# Mutations in an antibody Fv against a Vulcanisaeta BtpA/SgcQ family protein

Target sequence: MPTLKFRDDRPTLIGVVHLPPLPGSIRYGGLDISTIVDFAVRNARVLDEAGFDAVILENYHDYPFRARVREPETIASMAIIAREVVRSVNIPVGINLLRNSGPEAAAIAAVLVHPSLGLTPTAKP

Starting Fv: VH: QVQLLESGGGLVQPGRSLRLSCAASGFNIAIRILHWVRQPPGKGLEWVSGSYPDDDKTVYADSVKGRFTISRDSAKNSLHLQMNSLRVEDTALYYCAKGFRYRTDDDRWLERLAIWGQGTMVTVSS VL: AIRMTQSPSSLSASVGDRVTITCRASQSISNYLNWYQQKPGKAPNLLIYAASTLQSGVPSRFSGSGSGTDFTLTISSLQPEDFATYYCQQSYDLPFTFGGGTKVEIK

Here is the predicted structure of the unmutated complex.
Amino acid sequence: MPTLKFRDDRPTLIGVVHLPPLPGSIRYGGLDISTIVDFAVRNARVLDEAGFDAVILENYHDYPFRARVREPETIASMAIIAREVVRSVNIPVGINLLRNSGPEAAAIAAVLVHPSLGLTPTAKP
Amino acid sequence: QVQLLESGGGLVQPGRSLRLSCAASGFNIAIRILHWVRQPPGKGLEWVSGSYPDDDKTVYADSVKGRFTISRDSAKNSLHLQMNSLRVEDTALYYCAKGFRYRTDDDRWLERLAIWGQGTMVTVSS
Amino acid sequence: AIRMTQSPSSLSASVGDRVTITCRASQSISNYLNWYQQKPGKAPNLLIYAASTLQSGVPSRFSGSGSGTDFTLTISSLQPEDFATYYCQQSYDLPFTFGGGTKVEIK
């Protein structure tokens, strides 16, 4: 697991990858998971190379959001995407499942937590 | 913006020492892969040394092993190359470069040098 | 150490030409090969990694192919800003090693 080591003499830069609509969301249009993974990996690598200290994967385009993410497809899709992004960058990777989906994000992190993986689950009220 | 800026080059006599610095801005050196790569005037690129954050691993080209020491200064956010017992063949433009790697399906690392400094010139001459 | 052999060492070409540069490894390196561009007085610039993956921001006229021991960099339609020296580099084992370079000059 990569350790978060931020500098005190400059702002911490955290980048966000706004994912296309995920399987199980209202706006999902059928884009296959491998295409979403490629998108996420490419964007995360750009942020890593640009000097961001961490990157967050976010289901921003799943709007309108349910009060809580319950769809197994959405959770499984995020886990697949996160695993490939973690393998592809050299900065910590976080997950933000909108809205109020902290337990679901923590479940993904628990499945993917390994000494070589660095996931940080997050949830927004 | 991510930048690497090398300094400390100059003209030195054979057998003497020189210490190069690479100041990093826009990222934390302590958790990143950094390398020294050199280019003799009019010639190609030669990898010199690398520093990996994993267990403070350092690696050297055979031509410099035992003479050069790569190190990190987290307080100054800089990479250093201590060059002892310099030889005429060490004359080169010395670049600092930042490595990025990913885990392949073969369970190896593929590494690329995506960010480079502009280099600092070292001339070893009588 | 893995020896990398580039050919040709130099070539002359016109704007619009298709240019091909080859790189050979002394042993199989799978797809662990990167390509760099270097203009006079400048640092190297990453073009391609993993034999065929285009670095972000690099024009699509650049492409790479090959696996094992034989690799190719192709510029589909040479532009004025492409006159430079090109280097391959294996990332299979330390020490990393570079090819001798290919200088692409205006005809």
């Amino acid at each position: 697991m990569p350790t978060l080591k931020f500098r005190d003499d400059r702002p911490t830069l955290i980048g966000v990858v706004h994912l296309p609509p995920l399987p199980g969301s209202i706006r999902y249009g059928g884009l296959d998971i491998s295409t979403i993974v490629d998108f996420a990996v490419r964007n995360a690598r750009v942020l890593d190379e640009a000097g961001f200290d961490a990157v967050i994967l976010e289901n921003y385009h799943d709007y309108p959001f349910r009060a809580r993410v319950r769809e197994p497809e959405t959770i499984a899709s995020m886990a697949i995407i996160a695993r490939e992004v973690v393998r592809s960058v050299n900065i910590p990777v976080g997950i933000n499942l909108l809205r109020n989906s902290g337990p679901e994000a923590a479940a993904i992190a628990a499945v993917l937590v390994h000494p070589s993986l660095g996931l940080t689950p997050t949830a927004k009220p | 913006q991510v930048q690497l800026l090398e300094s400390g080059g100059g003209l030195v006599q054979p057998g003497r020492s020189l210490r190069l610095s690479c100041a990093a801005s826009g990222f934390n050196i302590a958790i990143r892969i950094l390398h020294w790569v050199r280019q003799p005037p009019g010639k190609g690129l030669e990898w010199v040394s690398g520093s990996y954050p994993d267990d403070d691993k350092t690696v050297y080209a055979d031509s410099v092993k035992g003479r050069f020491t790569i190190s990190r200064d987290s307080a100054k956010n800089s990479l250093h190359l201590q060059m002892n017992s310099l030889r005429v063949e060490d004359t080169a433009l010395y670049y600092c470069a930042k490595g990025f790697r990913y885990r392949t399906d073969d369970d190896r690392w593929l590494e690329r040098l995506a960010i480079w400094g502009q280099g600092t010139m070292v001339t070893v001459s009588s | 150490a893995i020896r990398m052999t580039q050919s040709p060492s130099s070539l002359s070409a016109s704007v619009g030409d298709r240019v091909t540069i080859t790189c050979r490894a002394s042993q199989s390196i799978s797809n662990y090969l990167n390509w760099y561009q270097q203009k006079p007085g400048k640092a190297p610039n990453l073009l391609i990694y993993a034999a065929s993956t285009l670095q972000s921001g690099v024009p699509s006229r650049f492409s790479g192919s090959g696996s094992g021991t034989d690799f190719t960099l192709t510029i589909s339609s040479l532009q004025p800003e492409d006159f430079a020296t090109y280097y391959c580099q294996q990332s299979y084992d330390l020490p990393f090693t570079f090819g001798g370079g290919t200088k692409v000059e205006i005809k």

The target was a BtpA/SgcQ family protein from an unclassified Vulcanisaeta. Binder residues carry H: (heavy chain) or L: (light chain), and target residues have no prefix. Numbering is sequential along each chain.

The site centred on the helical residues Arg45, Asp48 and Glu49, with further contacts at Arg87, Ser88, Asn90 and the N-terminal loop. CDR-H3 lay across the helical residues, CDR-H1 reached Asp48 and the loop, and the light chain hydrogen-bonded to Arg45 and Glu49. All structures and binding effects here, however plausible, were computed and not measured.

## Trial 1: H:Tyr102His

H:Tyr102His was predicted to bind more tightly than the starting design, which served as the first reference. The CDR-H3 tyrosine had packed against Arg45 and Ser88. Histidine stayed against Ser88 and hydrogen-bonded to Arg45, suggesting that its smaller ring placed an acceptor well for the arginine.

Elsewhere, H:Arg32 traded a hydrogen bond to the Asn90 backbone for one to the Phe52 backbone, and H:Arg103 lost a backbone bond to Arg87. The variant became the reference.

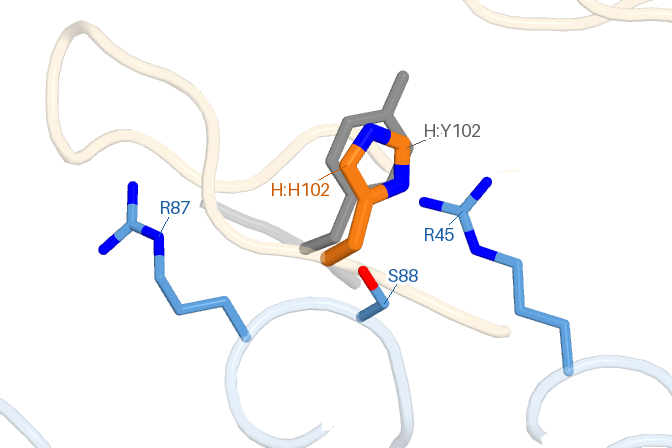
H:Tyr102His beside Arg45, Arg87 and Ser88, with the old side chain gray, the new one orange and target residues blue. These views use one predicted model apiece and draw its polar contacts as dashes; some don't hold up in repeat predictions, and the text doesn't count them.

## Trial 2: H:Arg32Tyr/L:Tyr49Arg

The H:Arg32Tyr/L:Tyr49Arg variant was modelled as a greatly impaired binder and was dropped. In CDR-H1, H:Arg32 had formed a salt bridge with Asp48 and hydrogen bonds to the Asp48 and Phe52 backbones. Framework L:Tyr49 had leaned on Arg45 and hydrogen-bonded to it. The variant could not be placed reliably. Removing a positive charge near Asp48 and adding one near Arg45 could each have hurt.

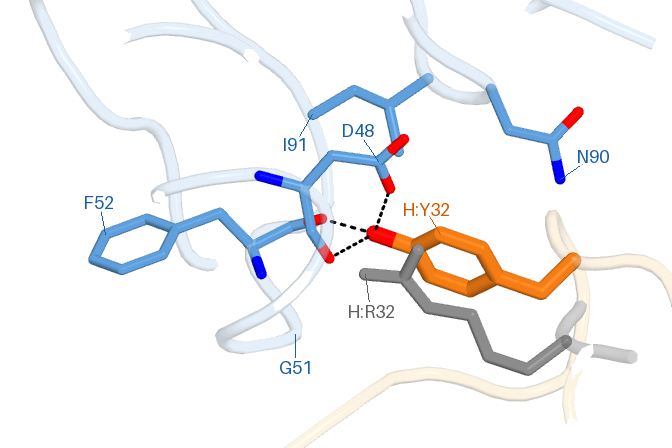
H:Arg32Tyr with Asp48, Phe52 and Asn90.

## Trial 3: H:Arg101Tyr/L:Gln55Lys

With H:Arg101Tyr/L:Gln55Lys, predicted binding worsened sharply, and the reference stood. H:Arg101 in CDR-H3 had hydrogen-bonded through its backbone to Asn90, while L:Gln55 in CDR-L2 had bonded to Glu49. Tyrosine could in principle keep a backbone bond, and lysine could pair with glutamate, but no dependable pose emerged. The old contacts did not explain the loss.

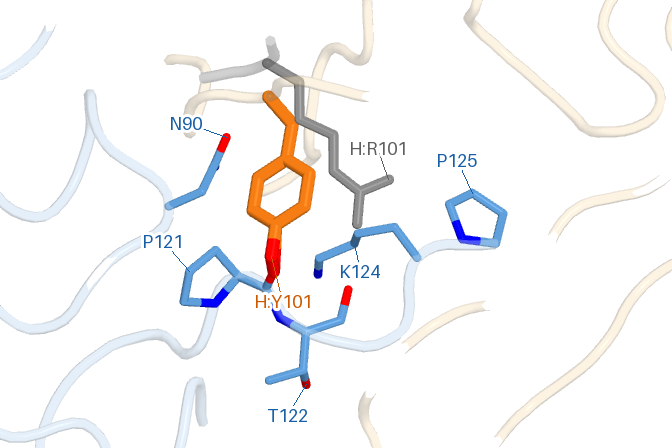
H:Arg101Tyr with Asn90, Lys124 and Pro125.

## Trial 4: H:Arg101Glu

The computed interaction of the H:Arg101Glu variant lost much of its strength against the reference, so the mutation was not kept. Its binding geometry was uncertain. Although the arginine's bond to Asn90 had used only its backbone, this single mutation showed that the side chain mattered, perhaps through loop shape or because a negative charge suited a site containing Asp48 and Glu49 poorly.

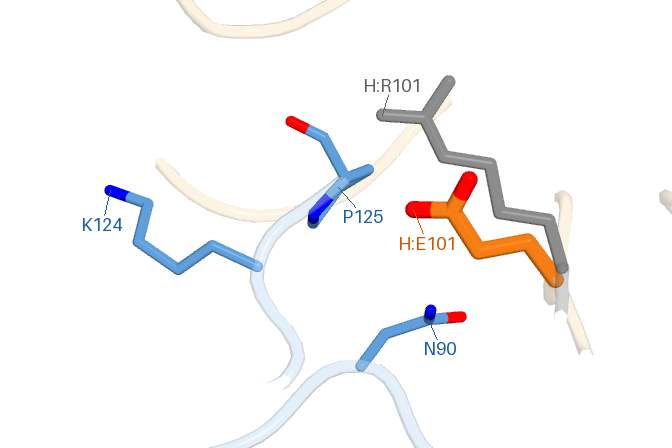
H:Arg101Glu laid onto the earlier design's pose, with Asn90, Lys124 and Pro125.

## Trial 5: H:Ile33Ala/H:Asp105Ser

H:Ile33Ala/H:Asp105Ser was predicted to bind far more loosely than the reference and was discarded. Position H:33 in CDR-H1 had no stable target contact with either side chain, and H:105 in CDR-H3 only grazed Arg87 before and after. Direct contacts left the result unexplained, though either original residue may have supported the binder's own loops.

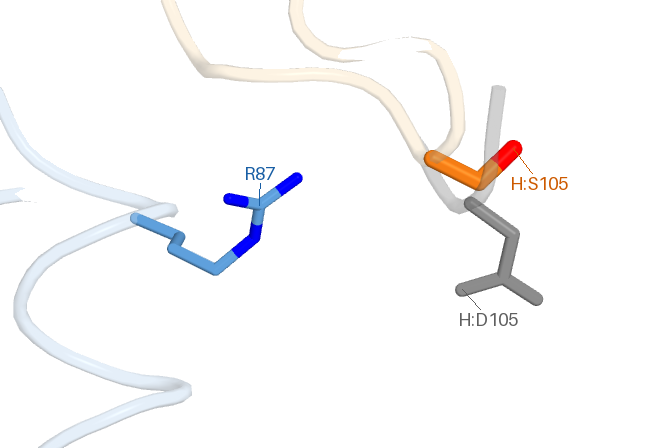
H:Asp105Ser beside Arg87.

## Trial 6: H:Gly26Ser/H:Phe100His

The H:Gly26Ser/H:Phe100His variant was modelled as a roughly equivalent binder and did not replace the reference. In CDR-H3, H:Phe100 had rested against Asp48 and Glu49, whereas histidine covered only Glu49. In CDR-H1, serine brushed Ala50 and Gly51 as glycine had, and also reached Arg10.

H:Phe27 gained packing against Gly51 and H:Ile31 against Asp53, while H:Val2 lost its packing on Ala50 and L:Gln55 its bond to Glu49. Gains and losses may have cancelled.

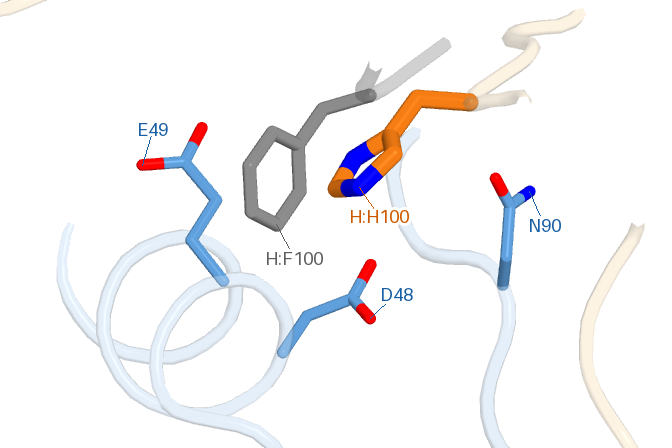
H:Phe100His with Asp48, Glu49 and Asn90.

## Trial 7: H:Asn28Asp/H:Phe100Lys

Predicted binding worsened greatly with H:Asn28Asp/H:Phe100Lys, and neither mutation was kept. H:Asn28 in CDR-H1 had only skimmed Arg10, and H:Phe100 had covered Asp48 and Glu49. Both new charges looked complementary to these neighbours, yet the variant had no trustworthy pose. Losing the flat aromatic surface was one possible cause, which this pair could not isolate.

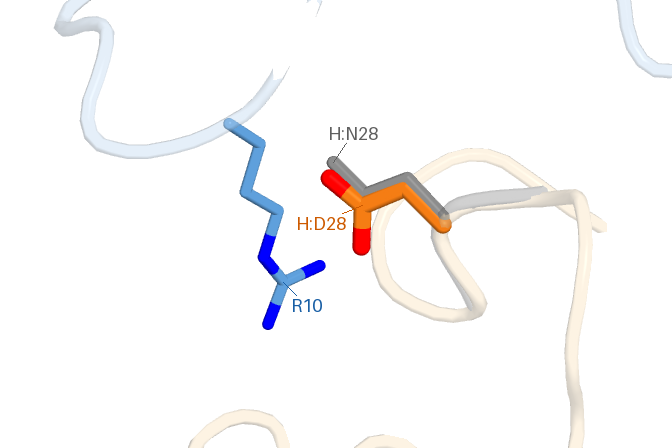
H:Asn28Asp laid onto the earlier design's pose, beside Arg10.

## Trial 8: H:Gly26Glu/H:Arg103Asp

The modelled interaction of H:Gly26Glu/H:Arg103Asp was much weaker than that of the reference, which stayed in place. H:Gly26 had lightly touched Ala50 and Gly51. H:Arg103 in CDR-H3 had lain against Arg87, with a hydrogen bond joining their backbones. Aspartate might attract Arg87, but it lacks arginine's long packing surface. With no reliable pose, neither mutation could be singled out.

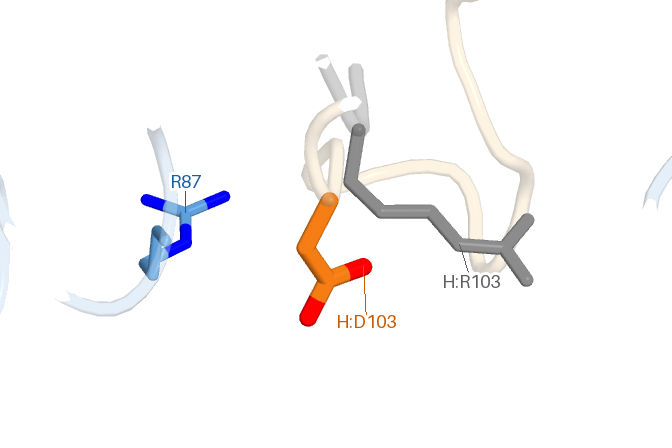
H:Arg103Asp beside Arg87.

## Trial 9: H:Gly26Glu/H:Phe100Asp

H:Gly26Glu/H:Phe100Asp was predicted to bind more loosely than the reference and was set aside. Glutamate made only glancing contact with Arg10, Ala50 and Gly51. Aspartate gave up the ring's packing on Asp48 and Glu49, plausibly repelled by them, and merely brushed Asn90.

The pose shifted, and Glu49 lost its salt bridge with H:Arg112 and its hydrogen bond with L:Gln55. New contacts with Asp53, Pro115 and Ser116 apparently did not compensate.

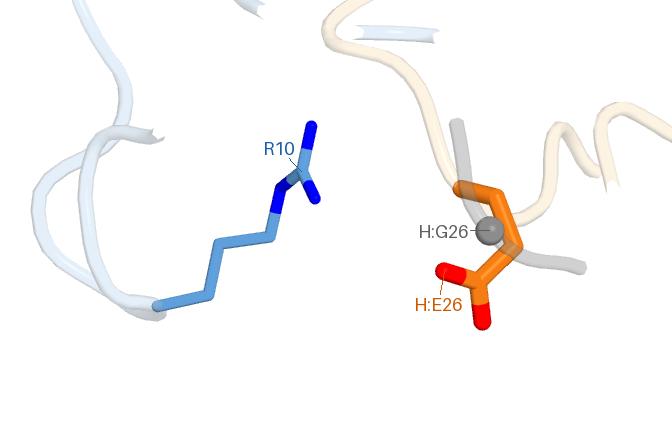
H:Gly26Glu beside Arg10.

## Trial 10: H:Gly26Tyr/H:Ile31Gln

The H:Gly26Tyr/H:Ile31Gln variant was modelled as an improved binder and became the reference. Both positions lay in CDR-H1. Tyrosine grazed Arg10 and Gly51 where glycine had grazed Ala50 and Gly51, and neither residue at H:31 held a lasting target contact. H:Arg32 even lost its bonds to Asp48 and Phe52, so the contacts did not account for the gain.

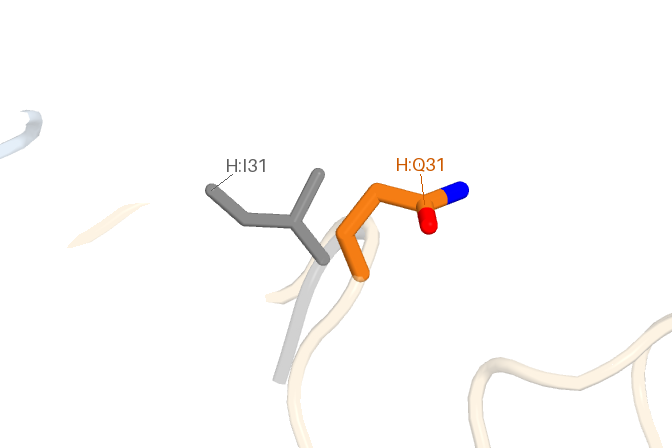
H:Ile31Gln with the old binder laid onto the new pose and no target residue close enough to draw.

## Trial 11: H:Phe27Thr/L:Gln55Asn

With H:Phe27Thr/L:Gln55Asn, predicted binding fell steeply, and the pair was dropped. Threonine in CDR-H1 touched Arg10 and Gly51 as lightly as phenylalanine had. L:Asn55 lost the glutamine's hydrogen bond to Glu49, probably because it was shorter. That may have contributed to the decline, which came despite new hydrogen bonds from H:Asn28 to the Lys5 backbone and from H:Gln31 to the Lys5 and Asp53 backbones.

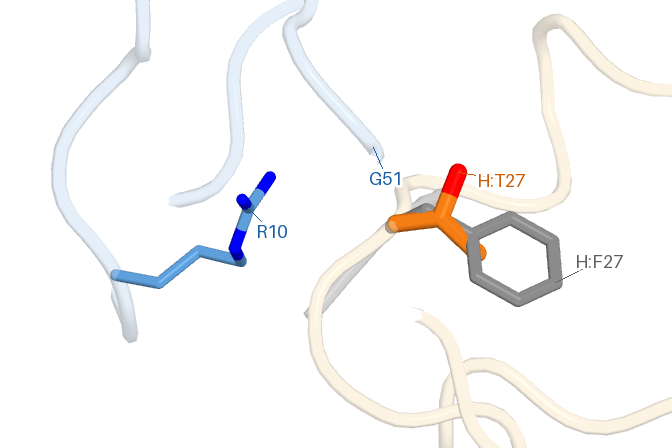
H:Phe27Thr with Arg10 and Gly51.

## Trial 12: H:Phe27Ser/H:Asp54Leu

The computed interaction of H:Phe27Ser/H:Asp54Leu gained strength over the reference, and both mutations were carried forward. Serine settled against Gly51, which phenylalanine had only skimmed. In CDR-H2, H:Asp54 had lacked a stable contact, whereas leucine packed against Pro2, a good nonpolar match.

H:Gln3, H:Gln31 and H:Arg32 gained hydrogen bonds to the backbones of Glu49, Thr3 and Asp48, respectively. A closer CDR-H1 fit, the new hydrophobic contact or both could have produced the gain.

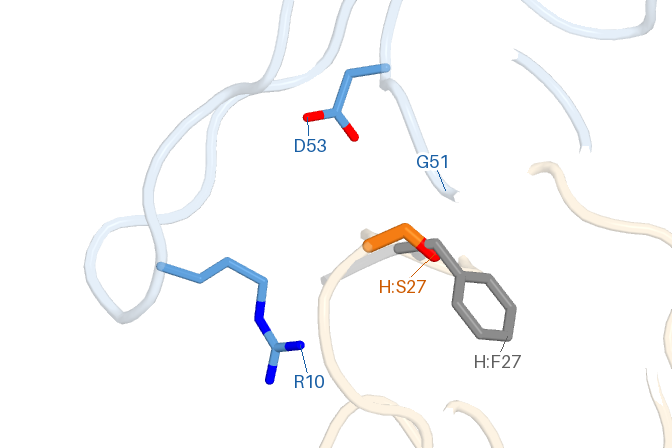
H:Phe27Ser with Arg10, Gly51 and Asp53.

## Trial 13: H:Ser27Phe/H:Phe100Arg

H:Ser27Phe/H:Phe100Arg was predicted to bind far more loosely than the new reference and was not kept. The restored phenylalanine packed against Gly51 as serine had. Arginine replaced the ring's packing on Asp48 and Glu49 with a salt bridge to Asp48. The binder shifted, however, and H:His102 lost its hold on Arg45 and H:Gln3 its bond to Glu49. The new charge pair seemingly could not offset the disturbed fit.

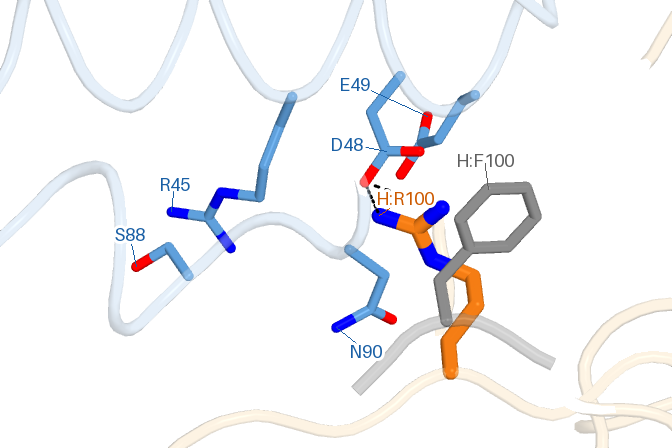
H:Phe100Arg with Arg45, Asp48 and Glu49.

## Trial 14: H:Ser27Trp/H:Arg103Gly

The H:Ser27Trp/H:Arg103Gly variant was modelled as a severely impaired binder, leaving the reference unchanged. Tryptophan only brushed Arg10 and Gly51, losing serine's closer packing. Glycine kept the backbone bond to Arg87 but had no side chain to lay against it.

The pose moved, breaking hydrogen bonds to Glu49, Asp48 and Arg7, while H:Gln31 picked up Leu4 and Pro92. Bulk at H:27 and lost packing or added flexibility at H:103 were all plausible causes.

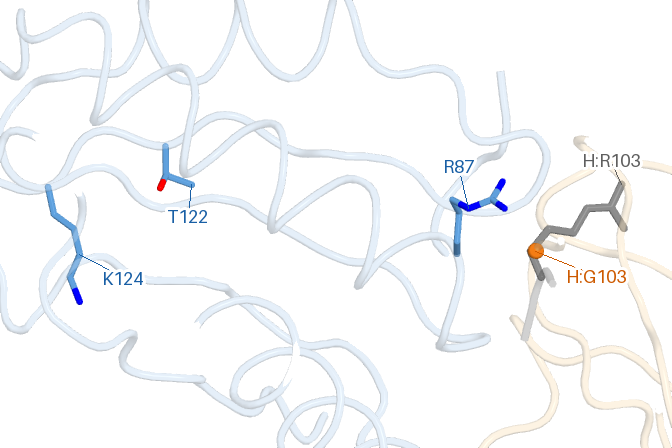
H:Arg103Gly with Arg87, Thr122 and Lys124.

## Trial 15: H:Arg32Tyr

Predicted binding worsened greatly with H:Arg32Tyr alone, and the mutation was discarded. The arginine had paired with Asp48 and hydrogen-bonded to the Asp48 and Phe52 backbones, and no credible pose was found for the variant. A rigid, neutral ring probably fitted these oxygen atoms poorly. This mutation might also have sufficed for the loss in trial 2.

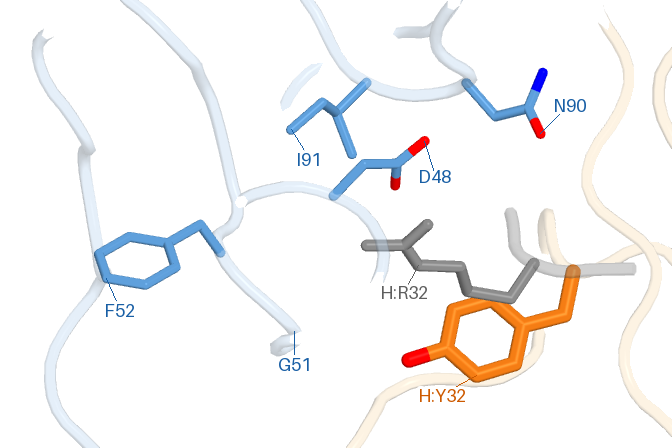
H:Arg32Tyr with Asp48, Gly51, Phe52, Asn90 and Ile91.

## H:Gly26Tyr/H:Phe27Ser/H:Ile31Gln/H:Asp54Leu/H:Tyr102His

The best design came from trial 12 and included the mutations from trials 1 and 10. It was predicted to bind far better than the starting Fv, with a confidently modelled interface.

Final Fv: VH: QVQLLESGGGLVQPGRSLRLSCAASYSNIAQRILHWVRQPPGKGLEWVSGSYPLDDKTVYADSVKGRFTISRDSAKNSLHLQMNSLRVEDTALYYCAKGFRHRTDDDRWLERLAIWGQGTMVTVSS VL: AIRMTQSPSSLSASVGDRVTITCRASQSISNYLNWYQQKPGKAPNLLIYAASTLQSGVPSRFSGSGSGTDFTLTISSLQPEDFATYYCQQSYDLPFTFGGGTKVEIK

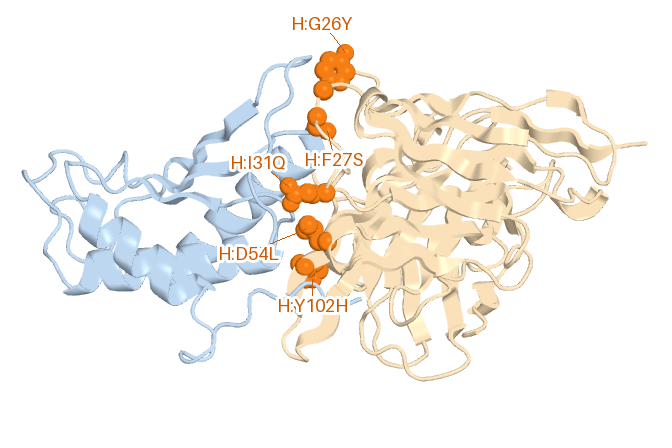
The final complex, with the target pale blue, the binder pale orange and side chains that differ from the start as orange spheres.

## What the target wanted from a binder

Around Asp48 and Glu49, the predictions favoured arginine at H:32 and a ring at H:100, with H:Arg112 and L:Gln55 as polar partners for Glu49. Arg45 was best met by histidine at H:102, alongside L:Tyr49. The CDR-H3 backbone bonded to Asn90 and Arg87, and the favoured designs kept arginine at H:101 and H:103. Towards the edge, a small serine at H:27 against Gly51 and a nonpolar leucine at H:54 against Pro2 were favoured as a pair. So were H:Tyr26 and H:Gln31, for less clear reasons.

The predictions argued most directly against tyrosine at H:32 and glutamate at H:101. Every variant with a charge at H:100, or a replacement at H:103 or L:55, also fared worse, though each carried a second mutation. Overall, the predictions favoured preserving packing and backbone hydrogen bonds over adding charges simply because an opposite charge lay nearby.